Mutating a minibinder against a heavy metal-responsive transcriptional regulator

The target, a heavy metal-responsive transcriptional regulator from an Acidobacteriota bacterium: MKRRHQTLRIGEVAASSGLTVDAVRYYERVGLLAHDARTTGGFRTYSADIVERLGFIRQAQRLGLTLRDIRELLGPERSRGRQHCQRVRALLTNRLEEIETQMTELKAFRRTLKSALTNCDAALARQTVDECPVVQALTQKRRQNGRSER

The starting design, a 65-residue minibinder: DKEFRKILYDEMEKLNAGREALQDEFQRLKKEGAPQEEKAAVASEYNRLHAMFEYVYDILDALAQ

The predicted pose of the binder on its target:
Amino acid sequence: MKRRHQTLRIGEVAASSGLTVDAVRYYERVGLLAHDARTTGGFRTYSADIVERLGFIRQAQRLGLTLRDIRELLGPERSRGRQHCQRVRALLTNRLEEIETQMTELKAFRRTLKSALTNCDAALARQTVDECPVVQALTQKRRQNGRSER
Amino acid sequence: DKEFRKILYDEMEKLNAGREALQDEFQRLKKEGAPQEEKAAVASEYNRLHAMFEYVYDILDALAQ
Repeated sequence: MKRRHQTLRIGEVAASSGLTVDAVRYYERVGLLAHDARTTGGFRTYSADIVERLGFIRQAQRLGLTLRDIRELLGPERSRGRQHCQRVRALLTNRLEEIETQMTELKAFRRTLKSALTNCDAALARQTVDECPVVQALTQKRRQNGRSER
Repeated sequence: DKEFRKILYDEMEKLNAGREALQDEFQRLKKEGAPQEEKAAVASEYNRLHAMFEYVYDILDALAQ
């Protein structure tokens, strides 16, 4: 689609981008939008290109990129092509590493819960439950300390 | 409810600043070859702040309806 000379007011920008007026103003305040330098006649107007930019900004935020990351991706168009793609790749790689690290932590937590459930099931099967084995295991370090004070 | 929305936007800015600091810490730990547990703790806190950021954003979006 060719760029249009048609300009939009903030309400039209919000509607066309699926954002609220407050959200558009927020993105302006935090420096993610290049404000339209056009102030002739007391009107503030935005080019149609801003709608695509806002869509990009919102999706990048959903991926967990910071405002700093997003500013880097919205940098000068002079570095388009390979260099720009390399910057994008670097940011996505860093985000992926963070996600993979979180997944490792969650998988370890899942194993711990499964182990606790297995111990609970075994204890209930014995029908002689003096103390819940899950509770006993959780107090193991406190038990070591308490034993020393005897 | 202009004052409440301002508080929420201020909170989003604080959450983003926290995420940026954790991003820097994660990279430092990676460069230093820190143990996986240490890196995972930073990544977990980042994800918590990201989830909070998205939650506040959703509240602001709902208030504008």

The binder lays two helices across a largely helical site. On the target, this spans a stretch from Gly18 to Val30, an arginine-rich stretch from Arg58 to Asp69 that includes the Gly64 to Thr66 loop, and an acidic helix from Asn94 to Glu105. All structures and binding effects here are computed, not measured.

Mutations always refer to the binder. Each variant is made from the best design so far and judged against it.

1. Glu20His + Tyr46Phe. Glu20, in the binder's first helix, rests against target Thr66 and Arg68 and forms backbone hydrogen bonds with the latter. Tyr46, in the second helix, touches Thr66 and hydrogen bonds to the target's Gly64 backbone. The pair is likely a large setback. No reliable pose emerges; losing either the charge near Arg68 or the tyrosine hydroxyl could be responsible.

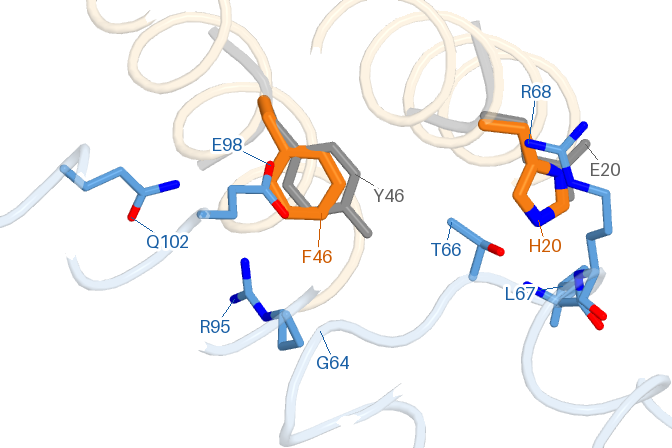
Glu20His + Tyr46Phe, overlaid on the earlier pose near target Gly64, Thr66 and Arg68, with old side chains gray, new ones orange and target residues blue. Here and below, any dashes link polar atoms that lie close in one sampled model; a bond that most other predictions lack is treated as absent in the text.

2. Glu20Gln + Asn47Thr. Glu20 sits against target Thr66 and Arg68, and second-helix Asn47 against target Gln102. According to the prediction, the pair makes the binder worse at holding the target. Gln20 keeps the old contacts and Thr47 adds a hydrogen bond to Gln102, so contacts alone do not explain this. The missing negative charge may matter.

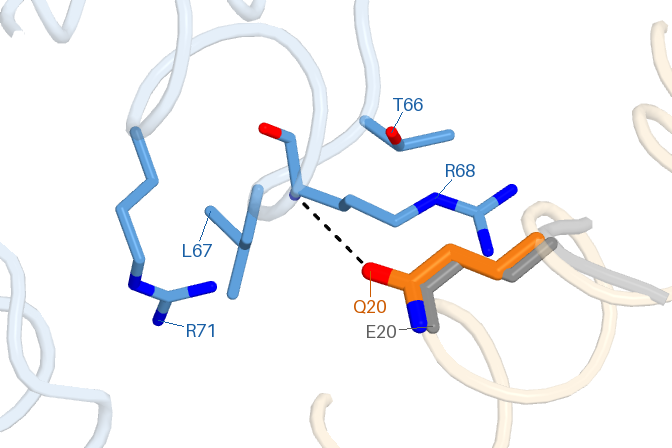
Glu20Gln beside target Thr66, Leu67, Arg68 and Arg71.

3. Asn16Asp. Asn16, in the first helix, touches target Leu67 and hydrogen bonds to its backbone. The predicted effect on binding is neutral. Aspartate keeps that bond and also touches Thr66, suggesting that either small polar side chain serves.

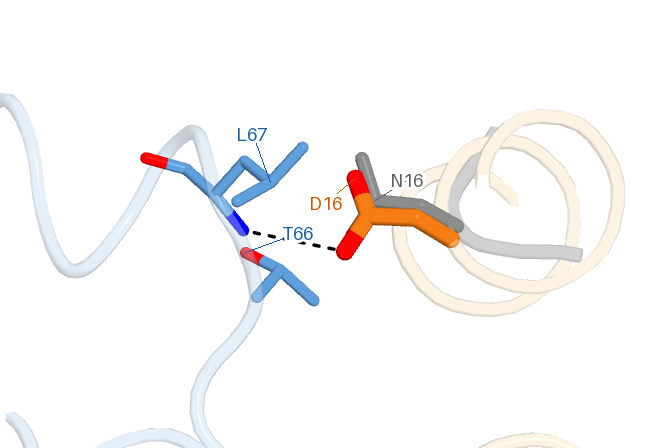
Asn16Asp beside target Thr66 and Leu67.

4. Phe26Tyr. The binder's Phe26, late in the first helix, lies against target Glu97, Glu98 and Thr101. The mutation is likely a wash. Tyrosine stays on Glu98 and hydrogen bonds to Thr101 but leaves Glu97, perhaps an even trade.

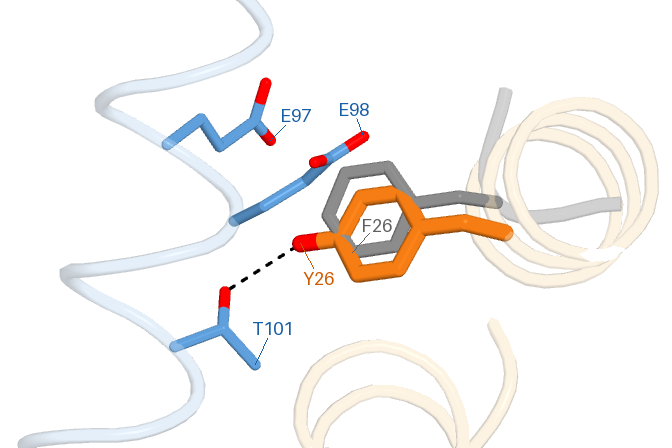
Phe26Tyr beside target Glu97, Glu98 and Thr101.

5. Asn47Gly + Glu54Thr. In the second helix, Asn47 touches target Gln102 and Glu54 forms a salt bridge with target Arg58. The prediction is that the pair weakens the binder's hold. Gly47 only grazes Gln102, and Thr54 finds no lasting partner. Either loss could account for it, as could glycine's tendency to destabilize helices.

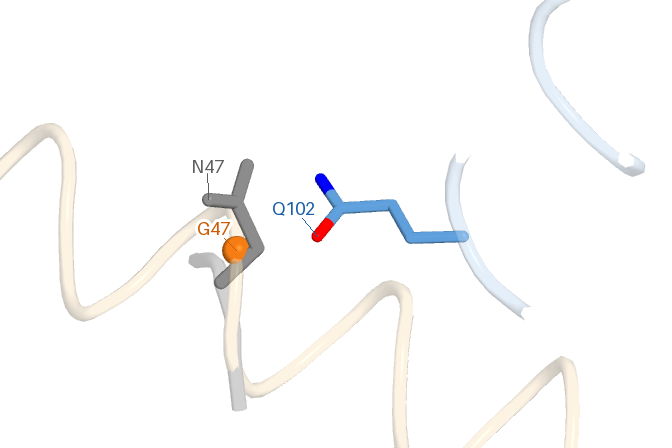
Asn47Gly beside target Gln102.

6. Lys30Glu. Lys30, near the end of the first helix, forms a salt bridge with target Glu97. The computed effect on binding is a reduction. The new glutamate puts negative charge next to Glu97, probably turning attraction into repulsion.

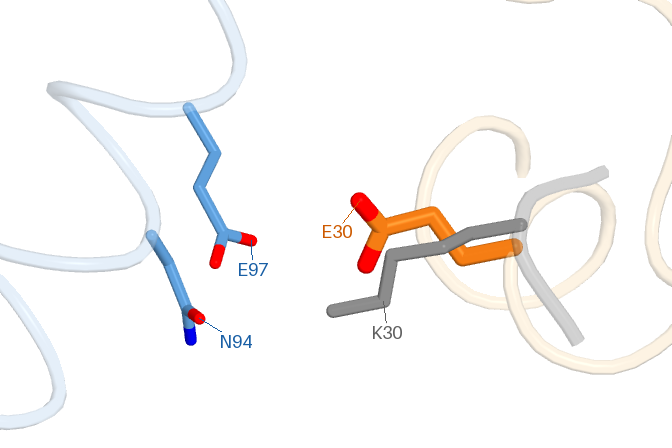
Lys30Glu beside target Asn94 and Glu97.

7. Lys39Gly + Tyr57Lys. In the second helix, Lys39 just brushes target Thr101, while Tyr57 leans on target Arg58. The pair is likely a major setback. The model cannot place the binder with confidence. Lysine may be repelled by Arg58, or glycine may loosen the helix.

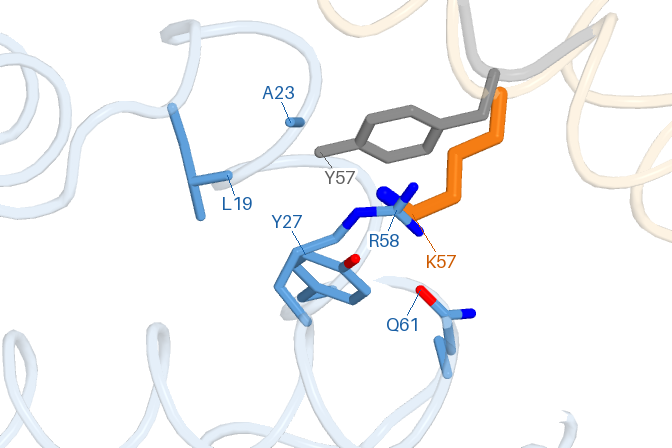
Tyr57Lys, overlaid on the earlier pose near target Leu19, Ala23, Tyr27 and Arg58.

8. Glu20Asn. This changes only the glutamate lying against target Thr66 and Arg68. According to the prediction, it makes the binder worse at holding the target. Asparagine gains a hydrogen bond to Thr66 but loses the one to the Arg68 backbone. As with glutamine, the absent charge is a plausible cause.

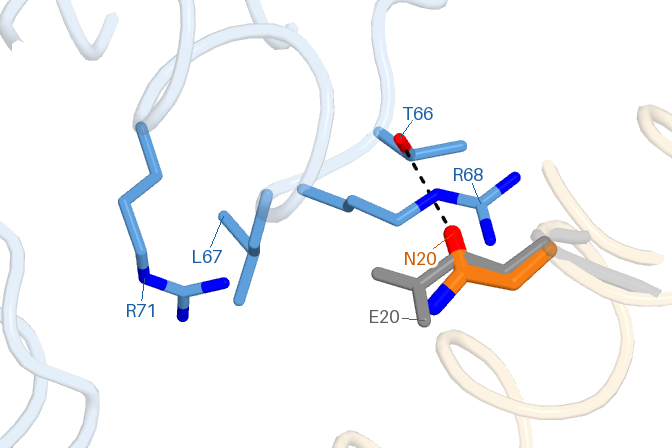
Glu20Asn beside target Thr66, Leu67, Arg68 and Arg71.

9. Glu54Trp. Glu54 is the salt-bridge partner of target Arg58. The predicted effect on binding is a large reduction. No dependable pose results. Tryptophan, like threonine earlier, cannot supply the charge, and its bulk may also crowd the interface.

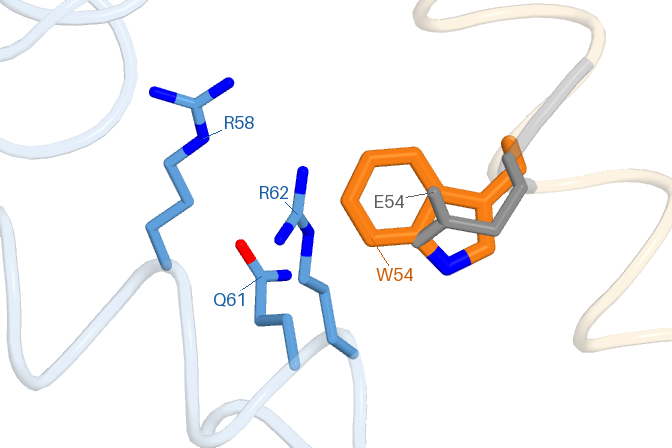
Glu54Trp beside target Arg58, Gln61 and Arg62.

10. Glu13Arg + Phe53Arg. First-helix Glu13 forms a salt bridge with target Arg29, and second-helix Phe53 rests on target Gln61. The pair is likely a severe setback. The binder's placement becomes uncertain. Both mutations bring positive charge toward arginine-bearing parts of the target, so repulsion is plausible, though their shares cannot be separated.

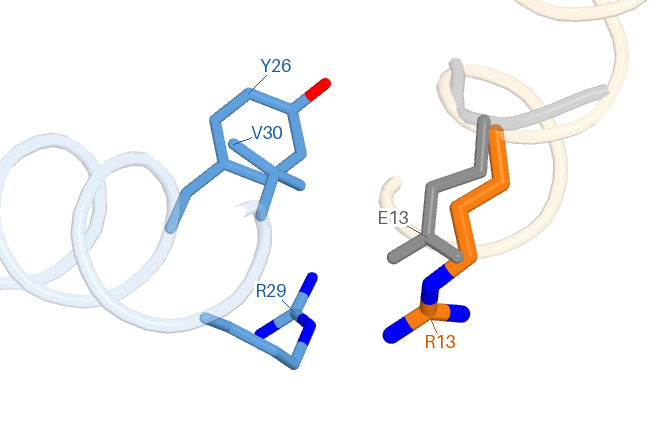
Glu13Arg, overlaid on the earlier pose near target Tyr26, Arg29 and Val30.

11. Glu20Tyr. An aromatic ring replaces the glutamate next to target Thr66 and Arg68. The prediction is that it makes the binder far worse at holding the target. No trustworthy pose is found. All the replacements tried here remove the charge, and the ring-bearing ones fare worst, hinting that shape matters too.

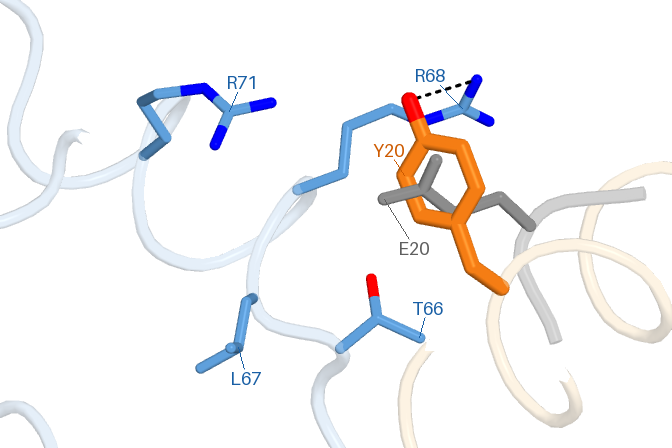
Glu20Tyr beside target Thr66, Leu67, Arg68 and Arg71.

12. Arg19Met. The binder's Arg19, in the first helix, lies against target Thr66. The computed effect on binding is an improvement. Methionine keeps that contact, and binder His50 gains a hydrogen bond to the target's Gln61 backbone. A neutral, flexible chain may cover the loop without bringing positive charge near the target's arginines. Arg19Met is carried forward into the new best design so far.

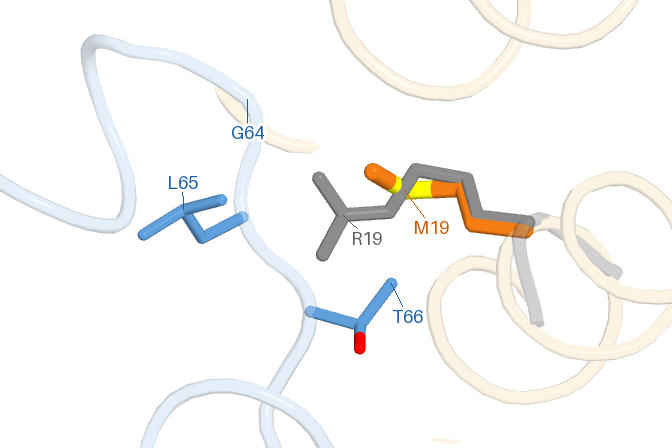
Arg19Met beside target Gly64, Leu65 and Thr66.

13. Asp24Asn + Ala40Lys. First-helix Asp24 forms a salt bridge with target Arg68, and second-helix Ala40 touches target Glu105. The pair is likely a wash. Asn24 still hydrogen bonds to Arg68, while Lys40 settles on Thr101 without pairing with Glu105. Elsewhere, binder Asp10 gains a salt bridge to target Arg29 and binder Asn47 loses a hydrogen bond to target Gln102, so gains and losses may cancel.

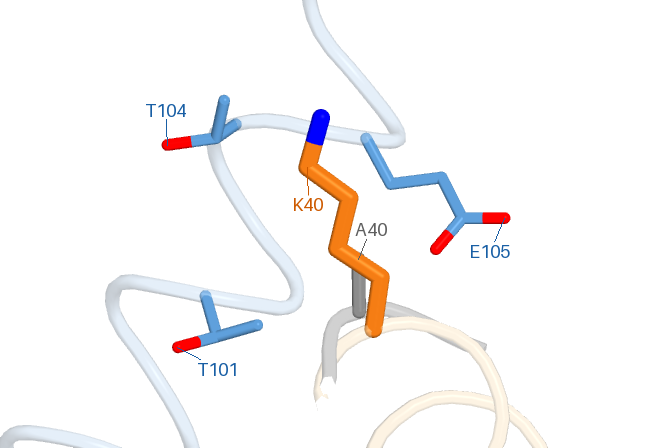
Ala40Lys beside target Thr101, Thr104 and Glu105.

14. Asn47Gln + Ala64Val. In the best design so far, Asn47 hydrogen bonds to target Arg95 and Gln102, and Ala64, in the binder's tail, touches target Thr20. According to the prediction, the pair leaves the binder no better or worse at holding the target. Gln47 loses those bonds but still touches Gln102, and Val64 stays on Thr20. The bonds may contribute little, unless valine compensates.

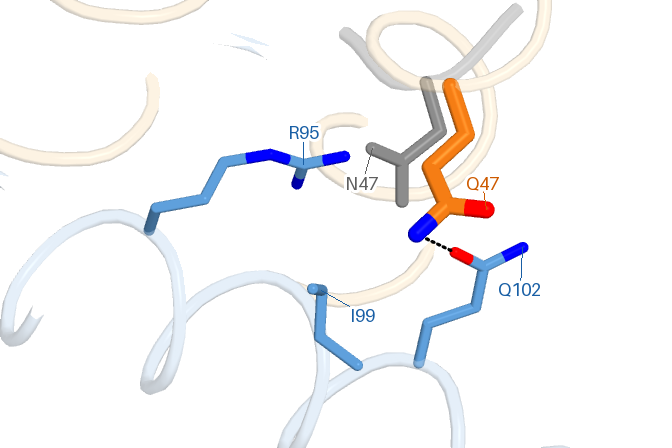
Asn47Gln beside target Arg95, Ile99 and Gln102.

15. Asp24Glu + His50Glu. Asp24 pairs with target Arg68. His50, in the second helix, touches target Gly64 and hydrogen bonds to the Gln61 backbone. The predicted effect on binding is a large reduction. The model settles on no convincing pose. Glutamate cannot donate histidine's hydrogen bond to a backbone carbonyl, which makes His50Glu the likelier cause, although it is not tried alone.

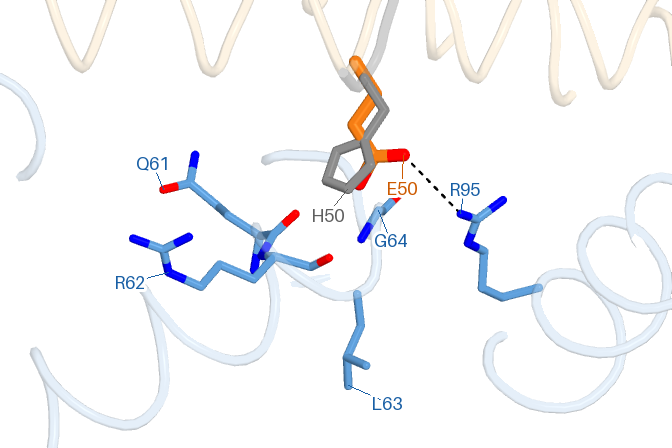
His50Glu beside target Gln61, Arg62, Gly64 and Arg95.

16. Asp61Asn. The binder's Asp61, late in the second helix, makes only glancing contact with target Thr20. The mutation is likely a wash. Asparagine has no consistent partner, and there was probably little to lose.

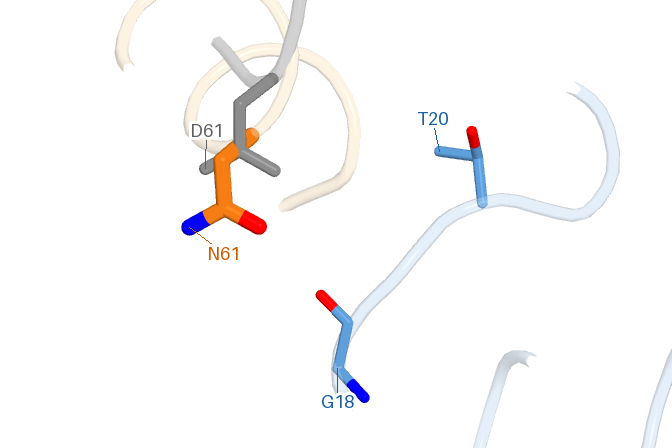
Asp61Asn beside target Gly18 and Thr20.

17. Gln36Asn + Tyr57Phe. Gln36, early in the second helix, skims target Thr101, Thr104 and Glu105, while Tyr57 leans on target Arg58. According to the prediction, the pair makes the binder better at holding the target. Asn36 hydrogen bonds to Glu105 and the Thr101 backbone. Phe57 keeps Arg58 and also nestles against target Leu19, Ala23 and Tyr27, a largely nonpolar patch that may prefer a ring without a hydroxyl. Binder Asp10 also pairs with target Arg29. Neither mutation can be credited alone, and both are carried forward.

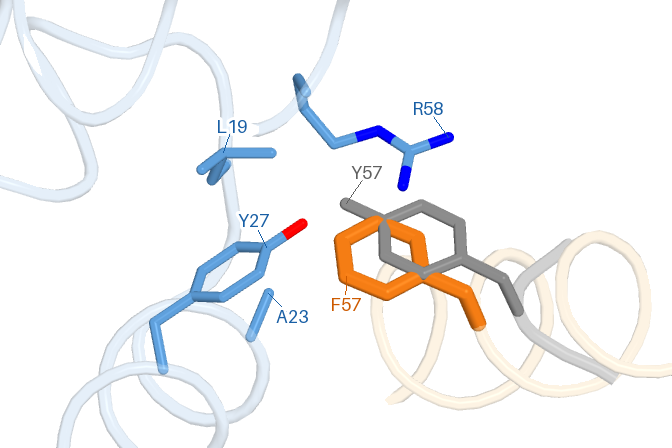
Tyr57Phe beside target Leu19, Ala23, Tyr27 and Arg58.

18. Glu37Ser. Glu37, early in the second helix, scarcely reaches target Glu105. The computed effect on binding is neutral. Serine is just as peripheral, so removing this charge seems to matter little, and the best design so far stands.

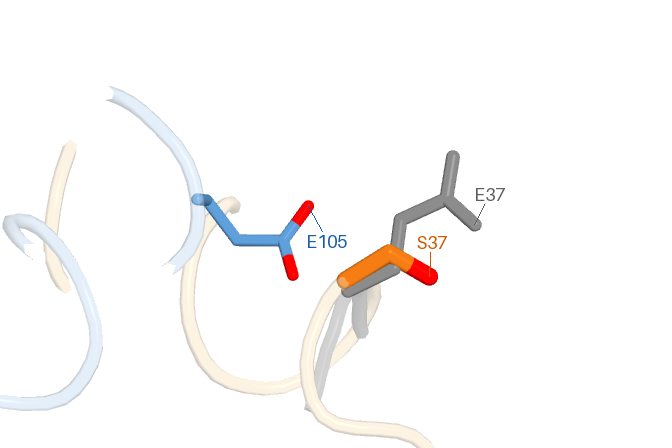
Glu37Ser beside target Glu105.

The best design overall carries Arg19Met + Gln36Asn + Tyr57Phe. It is predicted to bind far better than the starting design, with a confidently modelled interface.

Its sequence: DKEFRKILYDEMEKLNAGMEALQDEFQRLKKEGAPNEEKAAVASEYNRLHAMFEYVFDILDALAQ

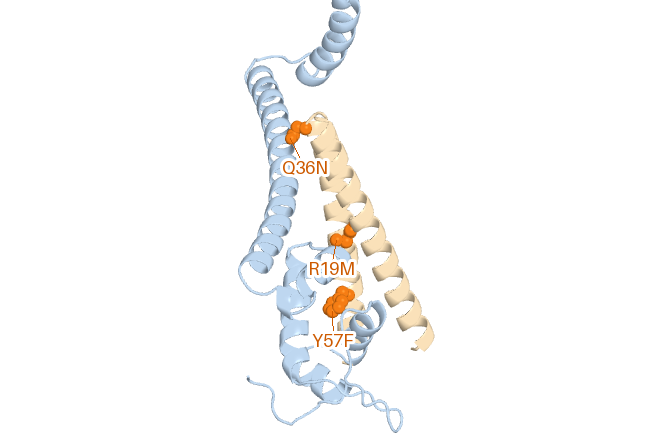
The final complex, with the target pale blue, the binder pale orange and side chains that differ from the start as orange spheres.

Against this target, the predictions favor matching charge to each part of the site. The clearest cases are binder Glu20 near target Arg68, Glu54 opposite Arg58, and Lys30 opposite Glu97. The binder's Asp10 and Glu13 also pair with target Arg29, Asp24 with Arg68, and Arg5 with Asp22, though none is tested alone.

Around the target's Gly64 to Thr66 loop, the predictions favor neutral methionine over arginine at binder position 19, and they retain the backbone hydrogen bonds made by binder Asn16 (or aspartate), Tyr46 and His50. The favored design also puts binder Phe57 in the target's Leu19, Ala23 and Tyr27 patch, Phe53 against target Tyr26 and Gln61, and a short amide, Asn36, by target Thr101 and Glu105. Binder positions 26, 37 and 61 tolerate the substitutions tried.

The predictions argue against replacing Glu20 or Glu54, especially with bulky rings, and against an acid at binder position 30. Less certainly, because these mutations come in pairs, they disfavor positive charges at binder positions 13, 53 and 57, glutamate at 50, and glycine within the second helix.